Scientist: The target is a DUF892 family protein from Actinomycetes, possibly one domain of it: MRYQEVEKAIQQLIDAAGEDELHAFGLATITRLTTADLVDEADEEDLDEDARAALATALETVTTAGAAELRALLDRIDEGTLADGDMDPGLLIVLTALEHWTTFLEEHRRGELYELAIRSLEEVDYRVSAELDDFLAEPEMAAEYARIRQSLTA

The starting design is a 72-residue minibinder: LIEQYRRLTPEQQQRFKDWLLEQLEEFGMDPALDRRALSSGGLKFQAAVSRMRFRFNRRGVRFEEYLERIRQ

In silico complex, binder last:
Amino acid sequence: MRYQEVEKAIQQLIDAAGEDELHAFGLATITRLTTADLVDEADEEDLDEDARAALATALETVTTAGAAELRALLDRIDEGTLADGDMDPGLLIVLTALEHWTTFLEEHRRGELYELAIRSLEEVDYRVSAELDDFLAEPEMAAEYARIRQSLTA
Amino acid sequence: LIEQYRRLTPEQQQRFKDWLLEQLEEFGMDPALDRRALSSGGLKFQAAVSRMRFRFNRRGVRFEEYLERIRQ
């Protein structure tokens, strides 16, 4: 499958899914991304000490925290962002995923979970560098796509 | 990538942002959120650029090649 076909399939699944399926999918996906070891503990070039503490708290509490708690943590991270240069790609994936999950909890827009699914595919691609012409050729990418599809059709 | 962007003149920076939004529309994507993020600085700007870079790479479109052409 080409990536564009995968992207369209996920959009269709998100559009068709029930609210309970969306929430369960979102929770499982943010849990996977926050435990994927994407963030080096000593990323001092990109985040100041308070932002790193807020990120650590967000990673530890993401599965149980409410929207207001996550928003406050994300605000601290944003205020403590130091990067005048390129931020670490793994860090950006995690922060973007947390933003989409938090916004979904705040506004319940299914489009946020679509974006979260794409961040999950980006995380796998960061590790395996999927082929341009066959996005699912790598077993880990095929497995994540299958997980997303099954979760959204449960 | 952000370092390359920052070395551009303000006019070249605007050309890059305009090109990003044009490519999103050519891909059939809604540019509204990305337009707002591209007007922001800091984390929101970098997150938006990183997100778009992934999608463009998956379509065989490389930011680095376009940025190099703009510098001329």

Where do they meet?

Colleague: The binder's fourth helix lies against a largely acidic helical surface, while its N-terminus meets the target's loop around Asp84 to Met87. All structures and binding changes here are computed, not measured.

Scientist: Take Gln46Ala/Ser50His/Arg58Val. Gln46 hydrogen-bonds to the backbone of the target's Gly85 and Met87, and Ser50 grazes its Leu92 and Glu122. Arg58 rests on target Tyr3 and Phe135, pairs with Asp125 and bonds to Ala130's backbone.

Colleague: The modelled interface deteriorates sharply, leaving no reliable pose. Alanine and valine cannot supply those polar side-chain contacts, though no single mutation can be blamed.

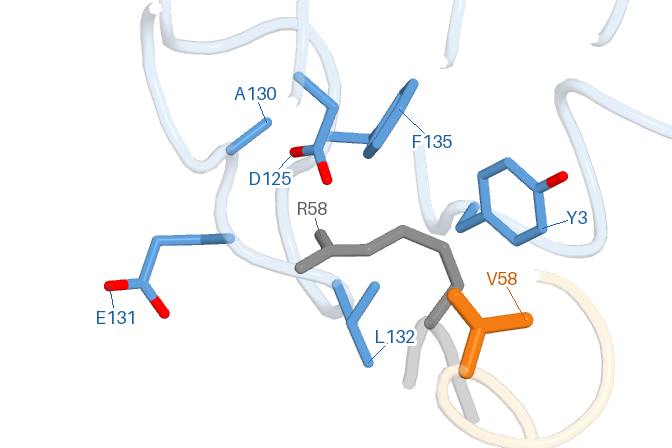
Arg58Val near target Tyr3, Asp125 and Phe135, with the old side chain gray, the new one orange and target residues blue. Only one of the repeated predictions is pictured each time, with dashes for its possible hydrogen bonds; the discussion ignores those that don't recur across predictions.

Scientist: What about Leu43Met/Arg55Val/Arg59Thr? Leu43 sits against the target's Thr81, Met87 and Leu95. Both arginines pair with its Glu7, and Arg55 also with Glu115.

Colleague: This is predicted to weaken binding greatly, and the binder's placement becomes uncertain. Losing those salt bridges is a plausible cause.

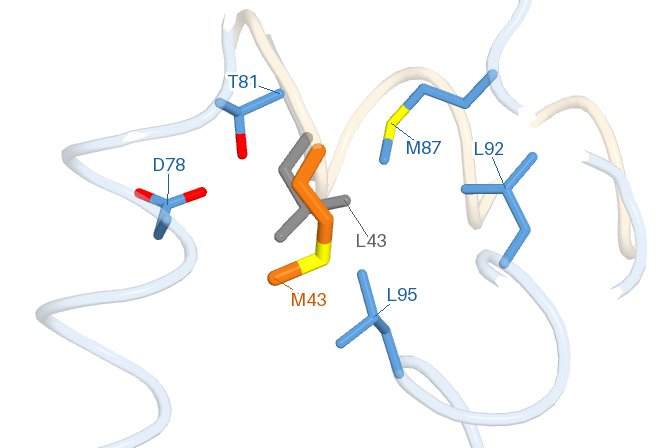
Leu43Met beside target Thr81, Met87 and Leu95.

Scientist: And Leu1Tyr/Glu3Tyr/Leu43Phe? Besides Leu43's packing, Leu1 bonds through its backbone to the target's Asp86, which Glu3 just brushes.

Colleague: Predicted binding is essentially unchanged. Tyr1 keeps the backbone bond, Tyr3 of the binder finds no lasting partner, and Phe43 contacts target Ile77, Asp78, Met87 and Leu95. That patch apparently accepts a larger hydrophobe. The starting design remains the reference.

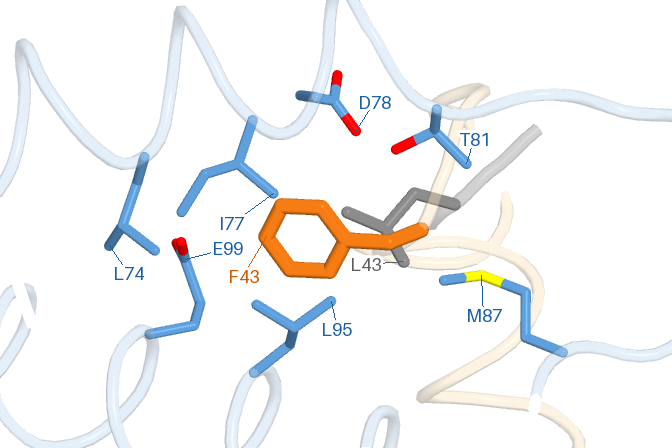
Leu43Phe among target Ile77, Asp78, Met87 and Leu95.

Scientist: Next is Arg6Trp/Gln46Val. Arg6 forms a salt bridge with the target's Asp84, and Gln46 holds the same loop.

Colleague: It is a much poorer predicted binder, with no dependable pose. Removing two polar attachments to one loop may be too much.

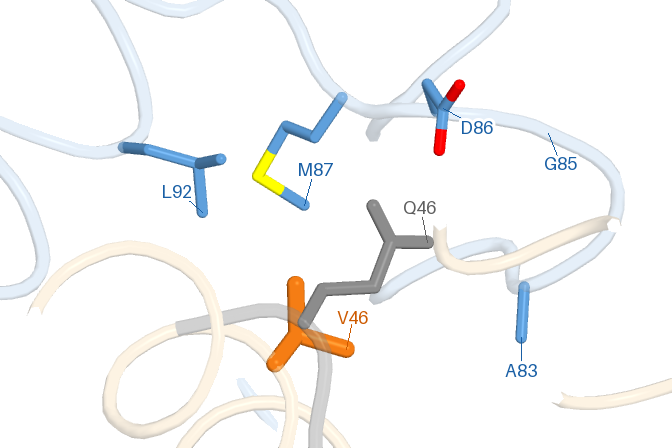
Gln46Val near target Gly85, Met87 and Leu92.

Scientist: How does Arg6Ala/Leu43Tyr/Phe54Ala fare? It alters the Asp84 partner, the leucine against Leu95, and Phe54, which lies on the target's Tyr3, Ile118, Glu122 and Asp125.

Colleague: It is expected to reduce affinity, and its position is unresolved. The alanines give up a charge and a broad packing surface, which could explain it.

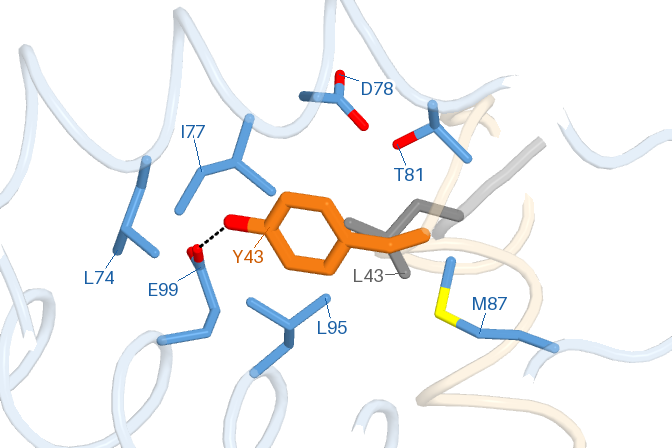
Leu43Tyr among target Asp78, Met87 and Leu95.

Scientist: Consider Phe54Leu/Arg58Leu. Both original residues touch the target's Tyr3 and Asp125.

Colleague: That is predicted to impair binding severely, with no trustworthy arrangement. Leucine remains hydrophobic, but probably replaces neither the flat ring nor arginine's charge and reach.

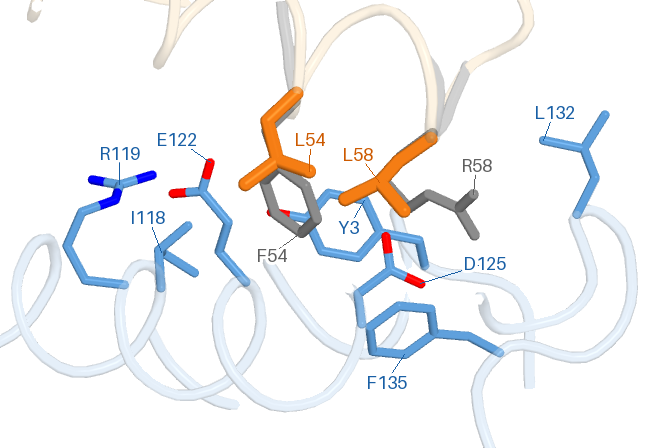
Phe54Leu/Arg58Leu overlaid on the reference pose, near target Tyr3, Ile118, Asp125 and Phe135.

Scientist: What about Leu33Arg alone? Leu33, in the third helix, has no consistent target contact.

Colleague: The modelled interface improves. Arg33 forms a salt bridge with the target's Glu112, which seems to outweigh the proximity of its Arg109. This candidate becomes the reference.

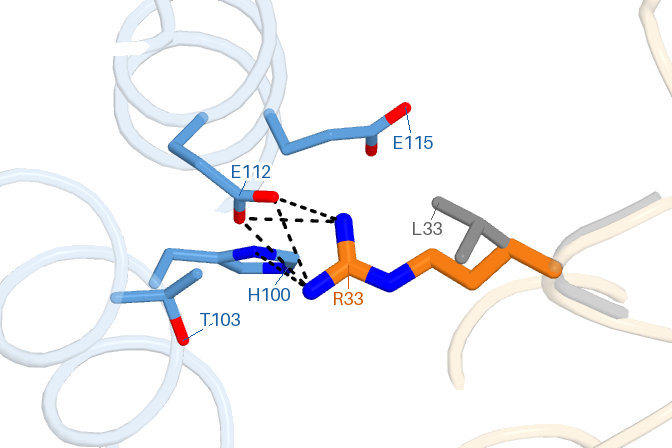
Leu33Arg near target His100, Glu112 and Glu115.

Scientist: Now Arg51Tyr/Phe54Leu. Arg51 leans on the target's Thr96 and similarly charged Arg119, while Phe54 covers its Tyr3 and Ile118.

Colleague: Predicted binding weakens drastically, and no clear pose emerges. Any relief from charge repulsion appears insufficient. Phe54Leu is again a suspect, but again has company.

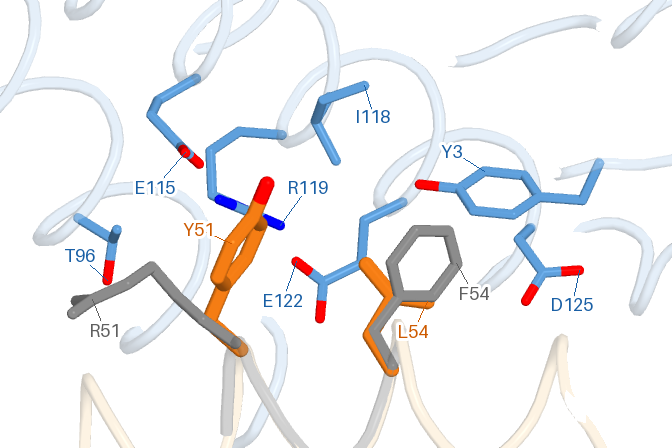
Arg51Tyr/Phe54Leu overlaid on the reference pose, near target Tyr3, Thr96, Ile118 and Arg119.

Scientist: And Arg33Glu/Leu43Pro/Phe54Glu? These replace the Glu112 partner and the hydrophobes against target Leu95 and Ile118.

Colleague: The modelled interface deteriorates badly, without a credible placement. Both glutamates would face acidic target residues, and proline may disrupt the fourth helix.

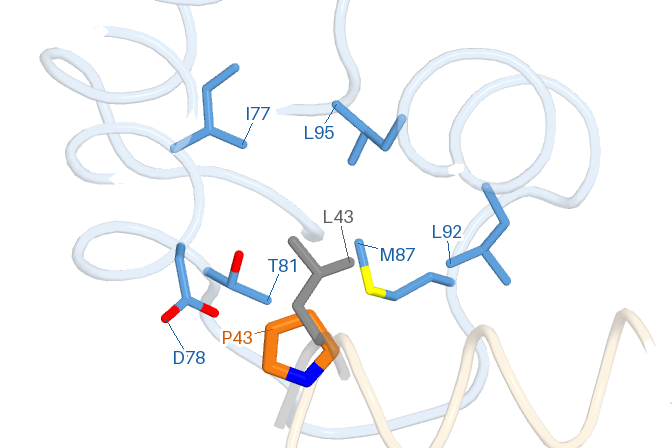
Leu43Pro overlaid on the reference pose, beside target Thr81, Met87 and Leu95.

Scientist: Then Gln4Ala/Gln46Arg/Arg53Gln. Of these, only Gln46 steadily engages the target, at Gly85, Met87 and Leu92.

Colleague: This is a poorer predicted binder. Arg46 bonds to the backbone of target Ala83 and Gly85 but loses the Met87 and Leu92 packing, and Leu43 leaves the target's Thr81. The lost packing may matter, although the other mutations could act indirectly.

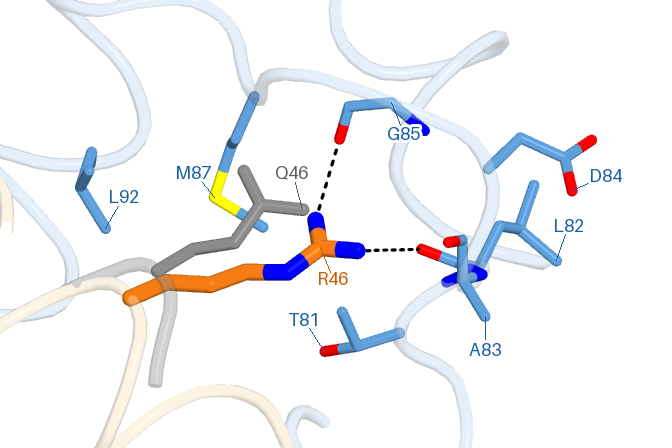
Gln46Arg near target Ala83, Gly85 and Met87.

Scientist: What of Glu3Arg/Gln46Ile/Arg51Val? Glu3 skims the target's Asp86, Gln46 bonds to its loop, and Arg51 lies against its Arg119.

Colleague: Expected affinity stays about level, so the reference stands. Arg3 remains peripheral. Ile46 loses the hydrogen bonds but still contacts target Met87 and Leu92, while Val51 touches Arg119 without repelling it. Gains and losses may cancel.

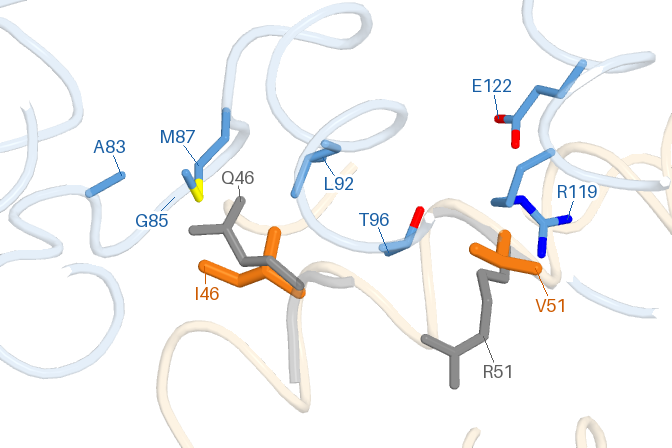
Gln46Ile/Arg51Val near target Met87, Leu92 and Arg119.

Scientist: Take Gln46Phe/Arg58Gln, changing the contacts with the target's Met87 and Asp125.

Colleague: It is expected to reduce affinity steeply, and the pose is indeterminate. Glutamine can hydrogen-bond but cannot form arginine's salt bridge. Phenylalanine's share is unknown.

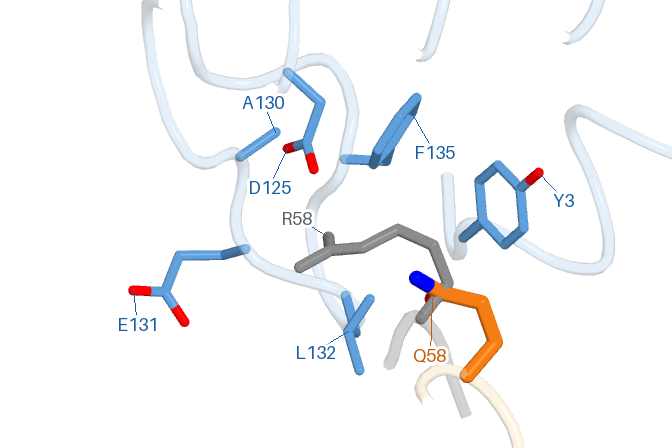
Arg58Gln near target Tyr3, Asp125 and Phe135.

Scientist: How about Arg6Lys/Ala47Gln/Gly60Asp? Arg6 bonds to the backbone of target Ala83 and Asp84. Ala47 lightly touches the target's Leu92 and Thr96, and Gly60, in a loop, its Leu132.

Colleague: This is predicted to strengthen binding, and becomes the reference. Lys6 retains the Asp84 bond, Gln47 also brushes target Leu95, and Asp60 settles against Leu132. Extra contact surface may help, but the contributions cannot be separated.

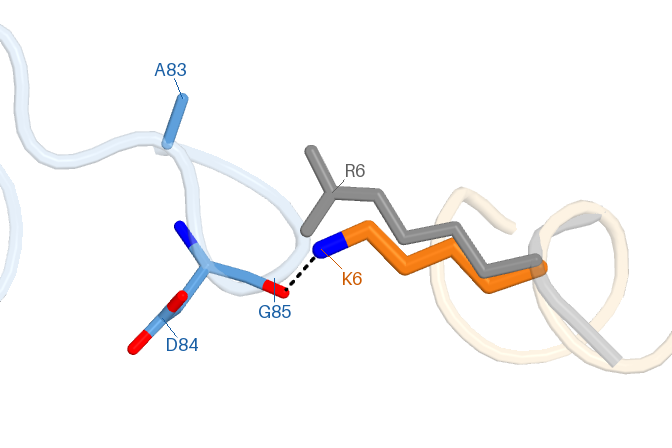
Arg6Lys beside target Ala83, Asp84 and Gly85.

Scientist: And Arg33Glu/Gln47Ala/Asp60Gly? These residues currently meet the target's Glu112, Leu95 and Leu132, respectively.

Colleague: The combination is predicted to impair binding. Glu33 puts a negative charge beside Glu112, Ala47 no longer reaches Leu95, and Gly60 only grazes Leu132. The charge reversal probably contributes, given what Leu33Arg does alone.

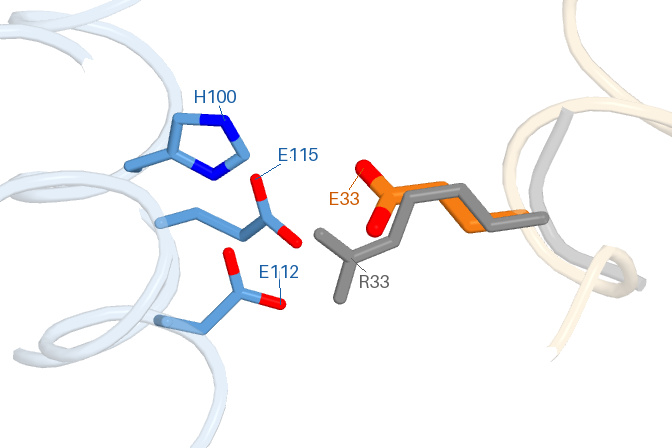
Arg33Glu near target His100, Glu112 and Glu115.

Scientist: What does Arg58Ile do by itself? The arginine still engages target Tyr3, Asp125, Ala130 and Phe135.

Colleague: It makes a far poorer predicted binder, with no settled pose. Here the loss belongs to position 58. Together with the valine, leucine and glutamine candidates, it suggests this spot needs both length and positive charge.

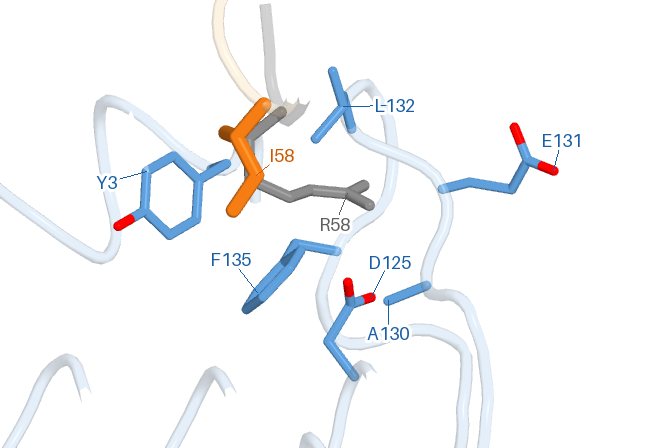
Arg58Ile near target Tyr3, Asp125, Ala130 and Phe135.

Scientist: Now Asp34Glu/Gln46His. Asp34 has no stable target contact, and Gln46 bonds to the backbone of target Gly85 and Met87.

Colleague: This is expected to enhance affinity and becomes the reference. His46 trades those bonds for packing against target Ala83 and Met87, while Glu34 sits near the similarly charged Glu115. Elsewhere, the binder's Phe27 gains a backbone bond to Tyr114, Lys44 pairs with Glu99 although near Arg71, and Arg51 leaves Arg119. These wider shifts may explain the gain better than either side chain's own contacts.

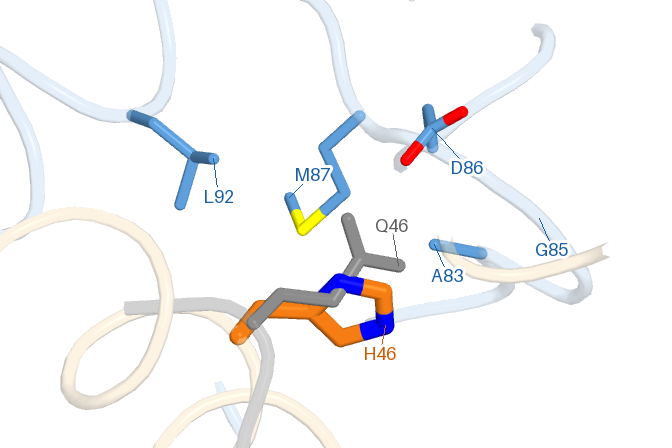
Gln46His near target Ala83, Gly85 and Met87.

Scientist: Which design comes out best overall?

Colleague: That one, carrying Arg6Lys/Leu33Arg/Asp34Glu/Gln46His/Ala47Gln/Gly60Asp. It is a far better predicted binder than the start, with a confidently modelled interface. Its sequence is: LIEQYKRLTPEQQQRFKDWLLEQLEEFGMDPARERRALSSGGLKFHQAVSRMRFRFNRRDVRFEEYLERIRQ

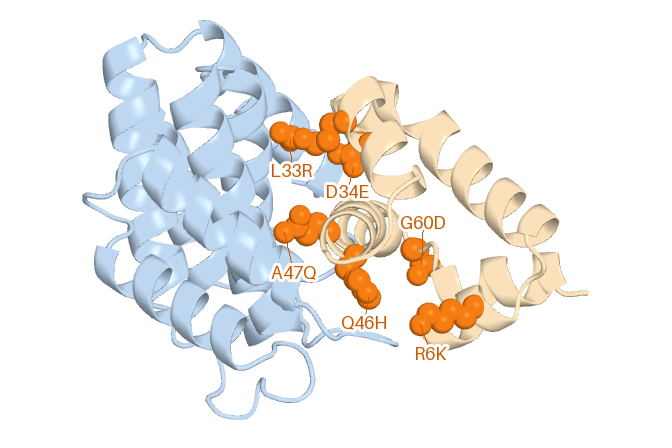
The final complex, target pale blue and binder pale orange, with side chains that differ from the start as orange spheres.

Scientist: So what does this target want from a binder?

Colleague: The predictions favor positive side chains facing its acids. The clearest cases are the binder's Arg58 at Asp125 and Arg33 at Glu112. Combined mutations also support keeping Arg55 and Arg59 near Glu7, arginine or lysine at position 6 near Asp84, and Phe54 over Tyr3 and Ile118.

Binder position 43 suits leucine or phenylalanine against the target's Met87 and Leu95. Position 46 can do without its hydrogen bonds, with histidine in the best design and isoleucine tolerated in one combination. Gln47 and Asp60 add contacts at target Thr96 and Leu132, though their individual value is uncertain. The predictions argue against replacing Arg58, shrinking Phe54, putting acids at 33 or 54, or placing proline in the fourth helix.